Reading a three-helix binder against a GTP pyrophosphokinase, one substitution at a time

The target is a GTP pyrophosphokinase from an unclassified member of Candidatus Peregrinibacteria, and the chain used here may be only one domain of it. Enzymes of this family make the alarmone nucleotides that help bacteria respond to starvation.

Target sequence: MNPVTSHTAEKLVTALEVCMRIHRNDRDRKGMPFVFHAIRVMNRQHTMERKIIALLHDTVENHPESMTLERIESLFGTSIRHSVGALTRKHDEAWDAYIDRILTNEDAAMVKLADLEDNMDPRRMDERAAKKTYDAYFTAHSRICHQYNIYPYLRV

The site lies on target helices and the loop between them. Leu12, Val13, Leu16, Met20, Val35, Phe36 and Ile39 give it a greasy character. Around them sit acidic Glu10 and Glu17, and basic Arg21, Arg24, Arg27, Lys30 and Arg40. Met32 and Pro33 belong to the loop.

The binder is a 72-residue minibinder with three helices. Helices 2 and 3 supply most of its starting contacts.

Starting binder sequence: SRTVEAELAELARKDPAKAKRRRKEASKMFDFLLSKLKDIKENSSGDEDFRKHISDFMKEVEEWEKEILSAL

Computed backbone of the complex, before any changes:
């Protein structure tokens, strides 16, 4: 067995376990398990590192009492900690400042792009979602696409 | 939580077609997760501790699947 392949697969399984256990009681706006959102975001990633980041991207933000960036680093290394940290909005951080930090980290940006696309999917839209929120998501999506010269496939 | 579960049960009573669609969607996501774990396991021949770990986790996923599908 190739040691690099085995090590990467172990990290992916660990990330799936963390994702499921941390988010086990979390629900999306339609009442479905939040883990399904994380899995969809992971499935849109093309590298193993980005798949792991995608699975972890909301764990610290949603459950700071149970998951920390220090523990992410211990389990997954410094590079993954850095990207999950970029994706973790700080308590008093303005939305635009948060997106600015993400734009400087390509791995975080690609995960955020898929995160925004999943959140904007009309099949899972909560009718109670504010129009202002969708406008902010669309603007952030456009900023990421412009930064990285991406022509997004529309899934609306 | 129990409040979310009560709301989902109420939704199923009021709209059976929507409840059936939600259960089908959930089942597809659990199938995807279990299929991905199976693929990782099949590609890890020679690491029997890791393969056992994956099998144990798949069992945990299946137990959680039962809980979610019964609540939808």
């Amino acid at each position: 067995m190739n040691p690099v392949t085995s090590h990467t697969a172990e990290k992916l399984v660990t990330a799936l376990e963390v994702c499921m256990r941390i988010h086990r009681n979390d629900r999306d706006r339609k009442g479905m398990p939040f883990v399904f959102h994380a899995i969809r975001v992971m499935n849109r990633q093309h590298t193993m590192e980005r798949k792991i980041i995608a699975l972890l991207h909301d764990t610290v933000e949603n459950h700071p009492e149970s998951m920390t960036l220090e523990r992410i680093e211990s389990l997954f290394g410094t590079s993954i900690r850095h990207s999950v940290g970029a994706l973790t909005r700080k308590h008093d951080e303005a939305w635009d400042a948060y997106i600015d930090r993400i734009l400087t980290n390509e791995d975080a940006a690609m995960v955020k792009l898929a995160d925004l696309e999943d959140n904007m999917d009309p099949r899972r839209m909560d009718e109670r979602a504010a129009k202002k929120t969708y406008d902010a998501y669309f603007t952030a999506h456009s900023r990421i696409c412009h930064q990285y010269n991406i022509y997004p496939y529309l899934r609306v | 939580s129990r409040t979310v579960e009560a709301e989902l049960a109420e939704l199923a009573r009021k709209d059976p077609a929507k409840a059936k669609r939600r259960r089908k969607e959930a089942s597809k996501m659990f199938d995807f997760l279990l299929s991905k774990l199976k693929d990782i396991k099949e590609n890890s021949s020679g690491d029997e501790d890791f393969r056992k770990h994956i099998s144990d986790f798949m069992k945990e996923v299946e137990e959680w699947e039962k809980e979610i599908l019964s609540a939808l």

All structures here are modelled, and each effect is inferred by comparing how a structure prediction model scores the interfaces; nothing is measured. Each mutant is judged against the parent sequence, the best design so far, and replaces it only if predicted to bind better.

Would the Arg22Lys and Asp47Asn variant outcompete the parent sequence for the target?

Prediction: Yes, plausibly it would, and by a wide margin; it becomes the new parent. On binder helix 2, Lys22 keeps Arg22's hydrogen bond to the backbone of target Lys30 and its contact with Met32. In a binder loop, Asp47 sits near target Glu10, a like charge, whereas Asn47 hydrogen-bonds to it. Removing that repulsion probably helps, but the two substitutions are not separated. Binder Val4 and Glu7 also gain contacts with the target loop.

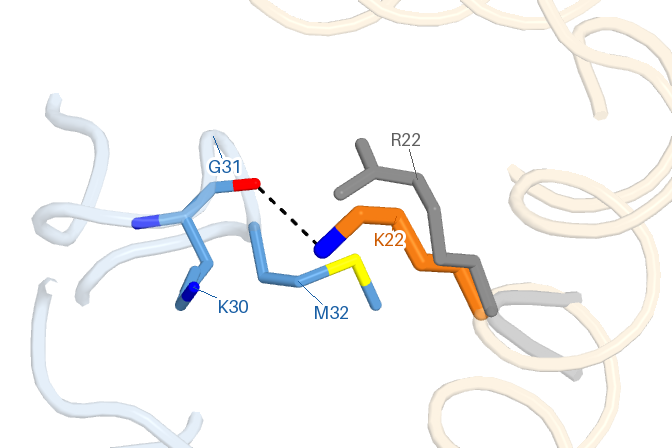
Close-up of Arg22Lys, with the old side chain gray, the new one orange, and target residues Lys30, Gly31 and Met32 blue. The close-ups each come from a single predicted structure, whose polar contacts are dashed; the text counts only contacts that most of the models share.

Give me a call on Ala26Ile with Glu60Asp: keep, cut, or indifferent?

Prediction: Cut; binding worsens a great deal. On helix 2, Ala26 touches target Phe36, and the larger Ile26 reaches Met32 as well. On helix 3, Glu60 lies against target Met20 and forms a salt bridge with Arg21; Asp60 holds neither. Asp's shorter side chain may explain that loss, though the pair leaves the blame unassigned.

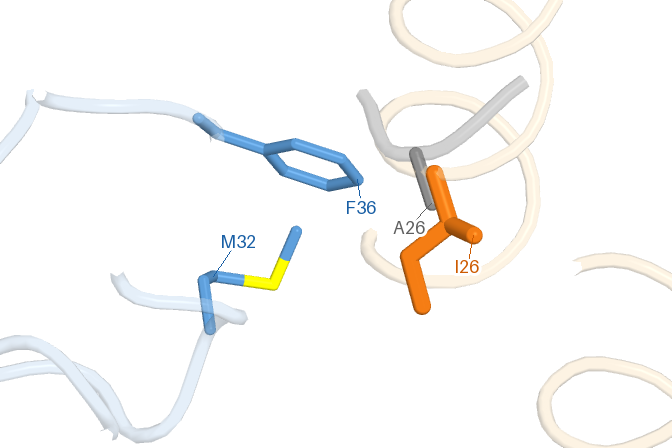
Close-up of Ala26Ile, with target residues Met32 and Phe36.

Does the pair Glu7Ile and Trp64Phe improve binding, or is it a liability?

Prediction: It's a liability, and the parent stays. Glu7, on helix 1, touches target Arg27; Ile7 has no lasting contact. Trp64, on helix 3, covers target Met20, Arg24, Pro33 and Val35, while Phe64 keeps only Met20 and Arg24. Phe's smaller ring may leave part of the site uncovered. Binder Val4 also loses Asn25 and Pro33, so neither substitution can be blamed alone.

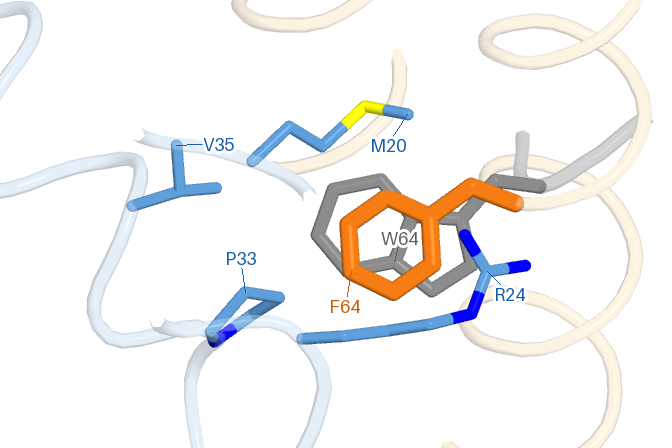
Close-up of Trp64Phe, with target residues Met20, Arg24, Pro33 and Val35.

Would the Leu37Lys and Glu67Ala variant outcompete the parent sequence?

Prediction: No, plausibly it would lose heavily. In the parent, Leu37 on helix 2 lightly touches target Val13 and Leu16, and Glu67 on helix 3 makes a salt bridge with Arg24. Ala67 cannot carry that charge, and Lys37 brings a charge towards greasy residues. The model does not place this mutant reliably, so its new contacts cannot be read, and the two effects stay tangled.

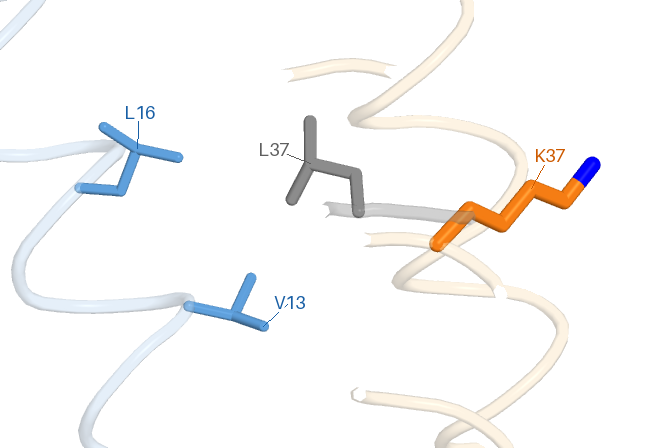
Close-up of Leu37Lys, with target residues Val13 and Leu16.

Give me a call on Val4Gln with Leu8Met: keep, cut, or indifferent?

Prediction: Cut; binding worsens. Both positions are on helix 1. Val4 rests against target Asn25, Arg27 and Pro33, and Leu8 makes light contact with Gly31 and Met32. Neither Gln4 nor Met8 keeps a steady contact. Gln's polarity may suit Pro33 less well than Val does, but this mutant cannot show which substitution costs more.

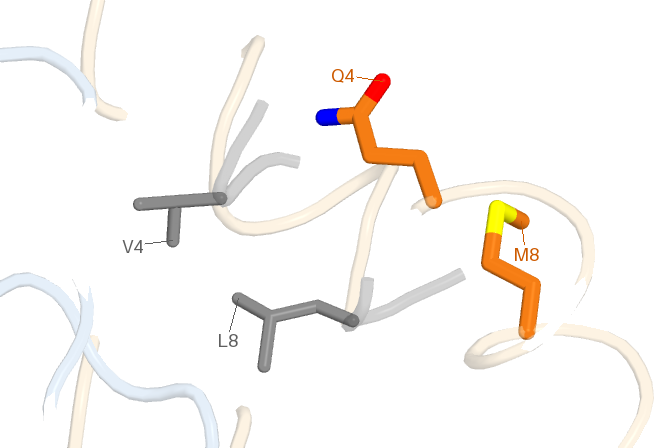
Close-up of Val4Gln and Leu8Met, with the old binder laid onto the new pose and no target residue close enough to be drawn.

Does Leu37Lys, on its own, improve binding, or is it a liability?

Prediction: It's a liability, and a large one. With Glu67 left intact, this substitution alone is enough for a heavy predicted loss. Leu37's light touch on target Val13 and Leu16 disappears, and binder Lys36 and Glu60 lose their contacts with Met42 and Met20. The likely reason is that a charged side chain is a poor match for a greasy stretch of the target.

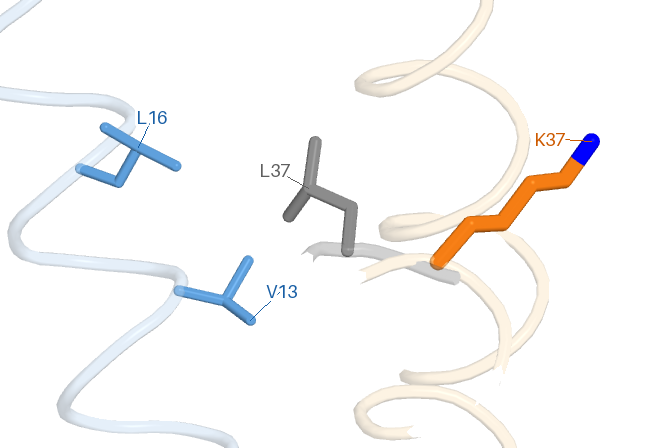
Close-up of Leu37Lys alone, with target residues Val13 and Leu16.

Would the Lys22Asp and Trp64Phe variant outcompete the parent sequence?

Prediction: Plausibly not; they look evenly matched, so the parent stays. Asp22 still touches target Met32 but loses the hydrogen bond to the backbone of Lys30. Phe64 again gives up Pro33 and Val35. Binder Ile68 and Leu72 gain Pro33 and Met32, which may offset some of the loss. Trp64Phe therefore sits in one losing pair and one level pair, and its own effect remains unknown.

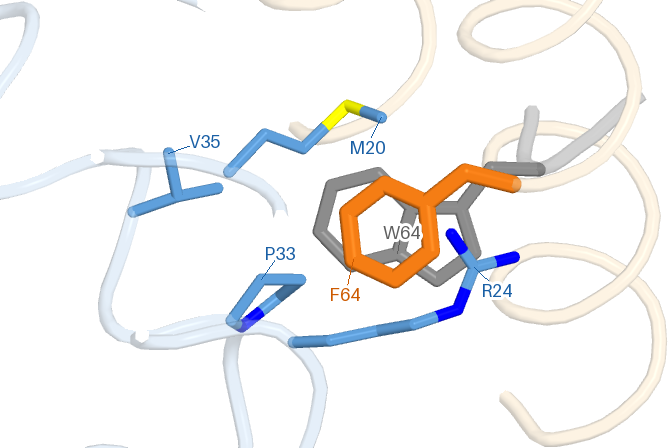
Close-up of Trp64Phe in this mutant, with target residues Met20, Arg24, Pro33 and Val35.

Give me a call on Phe50Thr: keep, cut, or indifferent?

Prediction: Indifferent; binding is flat. Phe50, at the helix 3 end nearest the loop, covers target Ala9, Glu10 and Val13. Thr50 only grazes Glu10, and Asn47's hydrogen bond to Glu10 goes too. On contacts alone one would expect a loss, so they do not explain this result. It does suggest that a large ring at position 50 is not essential.

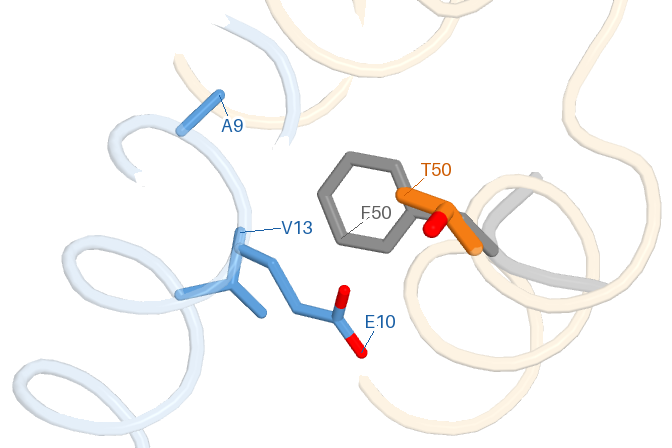
Close-up of Phe50Thr, with target residues Ala9, Glu10 and Val13.

Does Leu8Lys improve binding, or is it a liability?

Prediction: It's a liability. Leu8's light contact with target Gly31 and Met32 is gone, and Lys8 finds nothing steady in its place. Neighbouring Val4 and Glu7 also lose their contacts with the target loop. Swapping a greasy side chain for a charged one is a plausible cause, here without a second substitution to confuse matters.

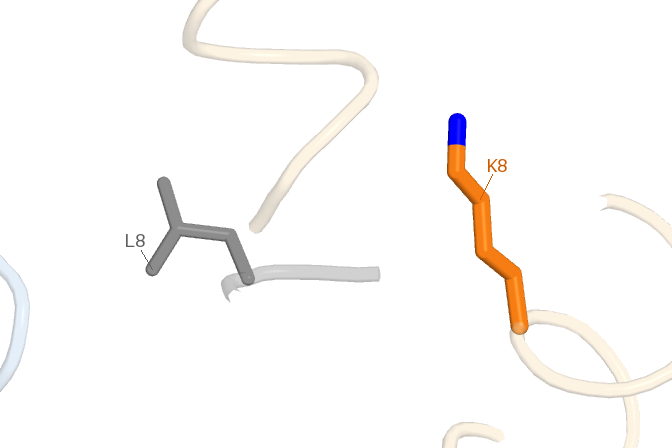
Close-up of Leu8Lys, with the old binder laid onto the new pose and no target residue close enough to be drawn.

Would the Phe57Ile variant outcompete the parent sequence?

Prediction: No, plausibly it would lose. Phe57, on helix 3, fits against target Leu16, Glu17 and Met20. Ile57 is greasy too, but makes only light contact with Val13, Glu17 and Met20. Its smaller size probably fills the space less well. Binder His53 also loses Glu17, and Glu60 loses its salt bridge with Arg21.

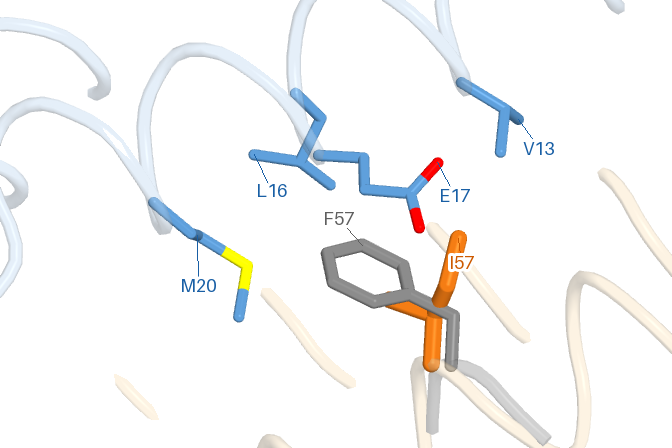
Close-up of Phe57Ile, with target residues Val13, Leu16, Glu17 and Met20.

Give me a call on Phe32Tyr with Val61Ser: keep, cut, or indifferent?

Prediction: Cut; binding worsens sharply. Phe32, on helix 2, touches target Ile39, Met42 and Asn43, and Val61, on helix 3, touches Met20. Neither Tyr32 nor Ser61 keeps a steady contact. Both substitutions add a hydroxyl group where the parent is purely greasy, which may be the trouble, but their shares cannot be divided.

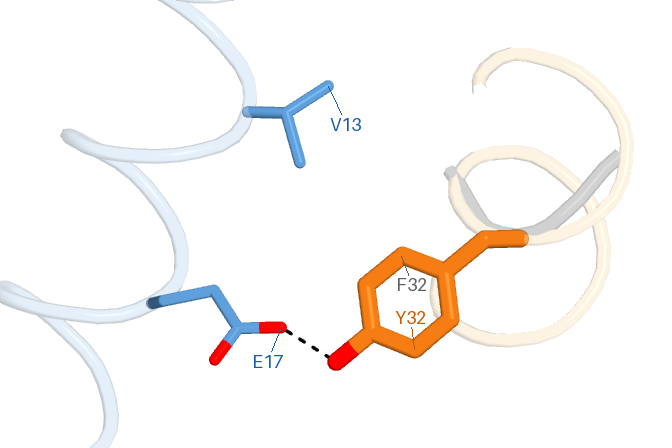
Close-up of Phe32Tyr, with the old binder laid onto the new pose and target residues Val13 and Glu17.

Does the pair Thr3Leu and Glu25Gln improve binding, or is it a liability?

Prediction: It's a liability, by a wide margin. Thr3, in the loop before helix 1, lightly touches target Asn25, and Leu3 does not. Glu25, on helix 2, rests on Met32, and Gln25 only grazes it. Gln also removes a negative charge from a binder facing several arginines, yet Glu25 has no modelled salt bridge. The contacts do not account for so large a drop.

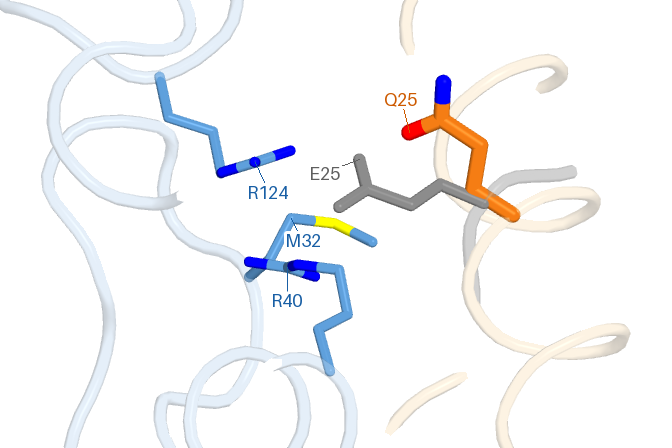
Close-up of Glu25Gln, with target residues Met32, Arg40 and Arg124.

Would the Thr3Tyr and Phe50Tyr variant outcompete the parent sequence?

Prediction: No, plausibly it would lose badly. Tyr3 has no steady contact, and Tyr50 keeps Glu10 but gives up Ala9 and Val13. Those lost contacts are a weak explanation, since Phe50Thr loses them as well and stays level. Val4 and Glu7 also come away from the target loop. Whether Tyr3, Tyr50 or the combination does the damage is unresolved.

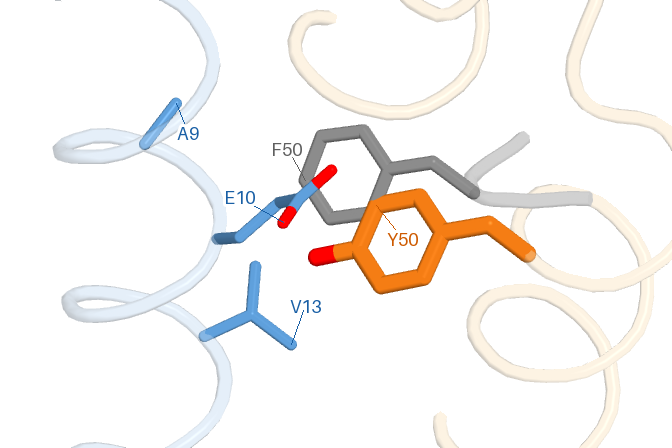
Close-up of Phe50Tyr, with target residues Ala9, Glu10 and Val13.

Give me a call on Lys22Leu: keep, cut, or indifferent?

Prediction: Cut; binding worsens. Leu22 still touches target Met32, but its side chain cannot form the hydrogen bond to the backbone of Lys30. That loss is a likely contributor, though not the whole story: Lys22Asp loses the same bond in a mutant that comes out level. Binder Glu25 also drops its contact with Met32.

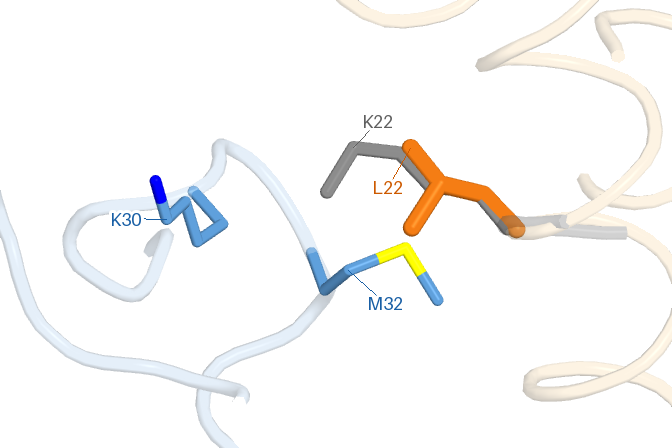
Close-up of Lys22Leu, with target residues Lys30 and Met32.

Does the pair Phe57Asn and Val61His improve binding, or is it a liability?

Prediction: It's a liability, and a severe one. In the parent, Phe57 covers target Leu16, Glu17 and Met20, and Val61 adds to the cover on Met20. Asn57 and His61 put polar groups in both places, a probable mismatch with Leu16 and Met20. The model gives no trustworthy placement for this mutant, so no new contacts can be described.

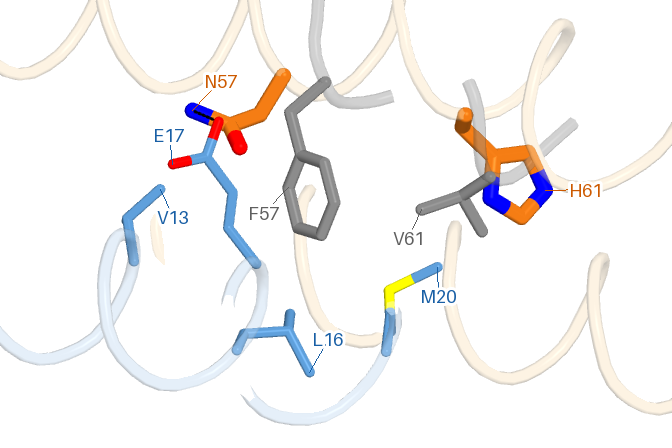
Close-up of Phe57Asn and Val61His, with target residues Val13, Leu16, Glu17 and Met20.

Would the Ser45Val variant outcompete the parent sequence?

Prediction: Yes, plausibly it would, and it becomes the new parent. Position 45 is in the loop between helices 2 and 3, and neither Ser45 nor Val45 has a steady contact with the target. The one change seen is elsewhere, where binder Glu7 gains a salt bridge with target Arg27. How a distant loop residue would bring that about is unclear, so the cause stays open.

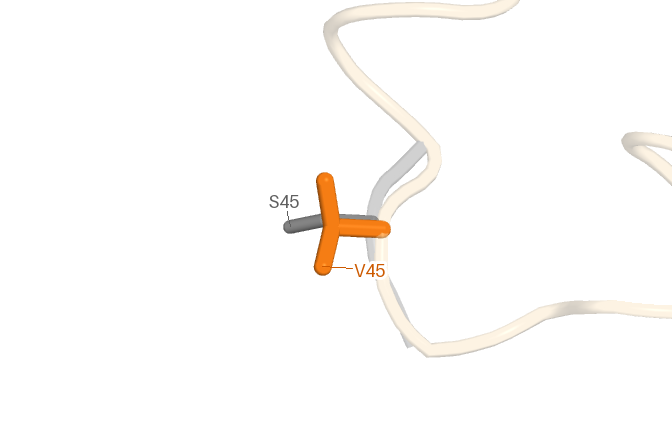
Close-up of Ser45Val, with no target residue close enough to be drawn.

Give me a call on His53Arg with Glu67Lys: keep, cut, or indifferent?

Prediction: Keep; binding improves, and this mutant is the new parent. On helix 3, His53 hydrogen-bonds to target Glu17, while Arg53 forms a salt bridge with it and a hydrogen bond to Thr14. Arg's positive charge suits acidic Glu17. Lys67 looks less favourable, trading Glu67's salt bridge with Arg24 for a like charge nearby. Arg53 may be outweighing that cost, but the pair is not separated.

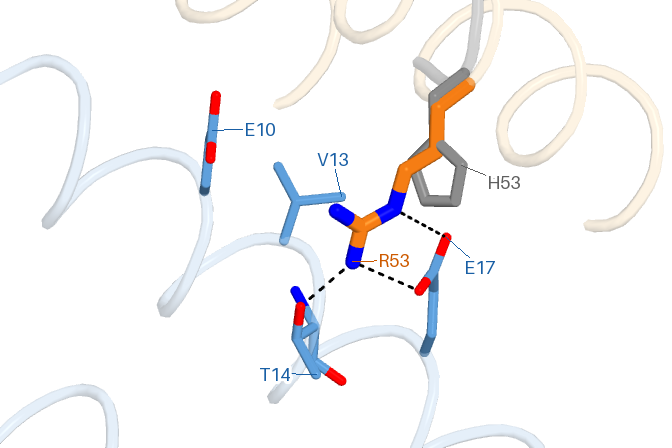
Close-up of His53Arg, with target residues Glu10, Val13, Thr14 and Glu17.

Does the pair Arg2His and Arg53His improve binding, or is it a liability?

Prediction: It's a liability, and a large one, so the parent stays. His53 returns to a hydrogen bond with Glu17 and loses both Thr14 and the salt bridge. Near the start of the chain, Arg2 lightly touches target Asn25, while His2 makes a hydrogen bond to Arg27 through its own backbone. Losing Arg53's charge beside Glu17 may contribute, but Arg2His could matter too.

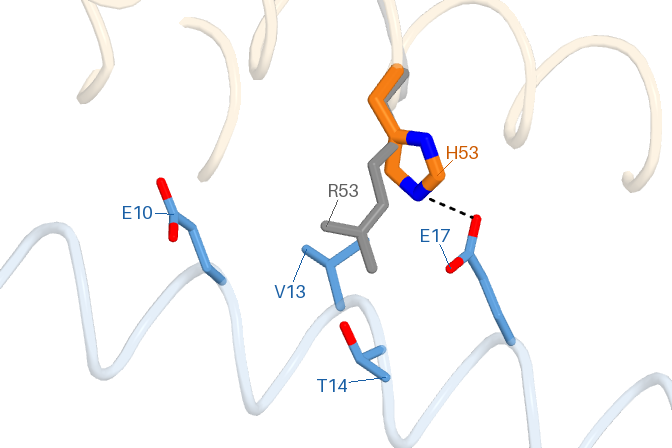
Close-up of Arg53His, with target residues Glu10, Val13, Thr14 and Glu17.

Which sequence is the overall best? It is the last parent, carrying Arg22Lys, Ser45Val, Asp47Asn, His53Arg and Glu67Lys, and it is predicted to bind far better than the starting design.

Final binder sequence: SRTVEAELAELARKDPAKAKRKRKEASKMFDFLLSKLKDIKENSVGNEDFRKRISDFMKEVEEWEKKILSAL

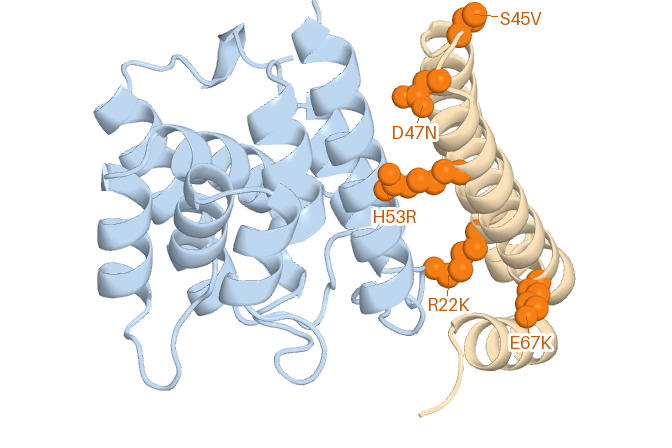
The whole final complex, with the target pale blue, the binder pale orange, and side chains that differ from the start shown as orange spheres.

What does this target want from a binder? The predictions favor greasy side chains facing Val13, Leu16 and Met20. The clearest evidence is at binder positions 37 and 57: Leu37 does not tolerate Lys, and Phe57 is better than the smaller Ile. Phe32 and Val61 appear to belong to the same greasy surface, though their polar replacements were tried only in pairs. Leu8 is preferred to Lys, even though its contact is light.

Polar and charged side chains earn their place at particular spots. Lys22 is favored over Leu, plausibly for its bond to the Lys30 backbone. Near Glu10, a neutral Asn47 looks more suitable than Asp, and near Glu17, Arg53 looks promising; both come from paired substitutions. Glu60 matches Arg21, and its shortening to Asp belongs to a losing pair.

Some positions call for caution. Phe50 can become Thr at no predicted cost, Trp64Phe gives mixed results in pairs, and both mutants that alter Thr3 lose heavily alongside another substitution. Ser45Val helps without touching the target, so contacts do not tell everything. Above all, avoid placing a charge against the greasy centre, and avoid shrinking the aromatic side chain at position 57.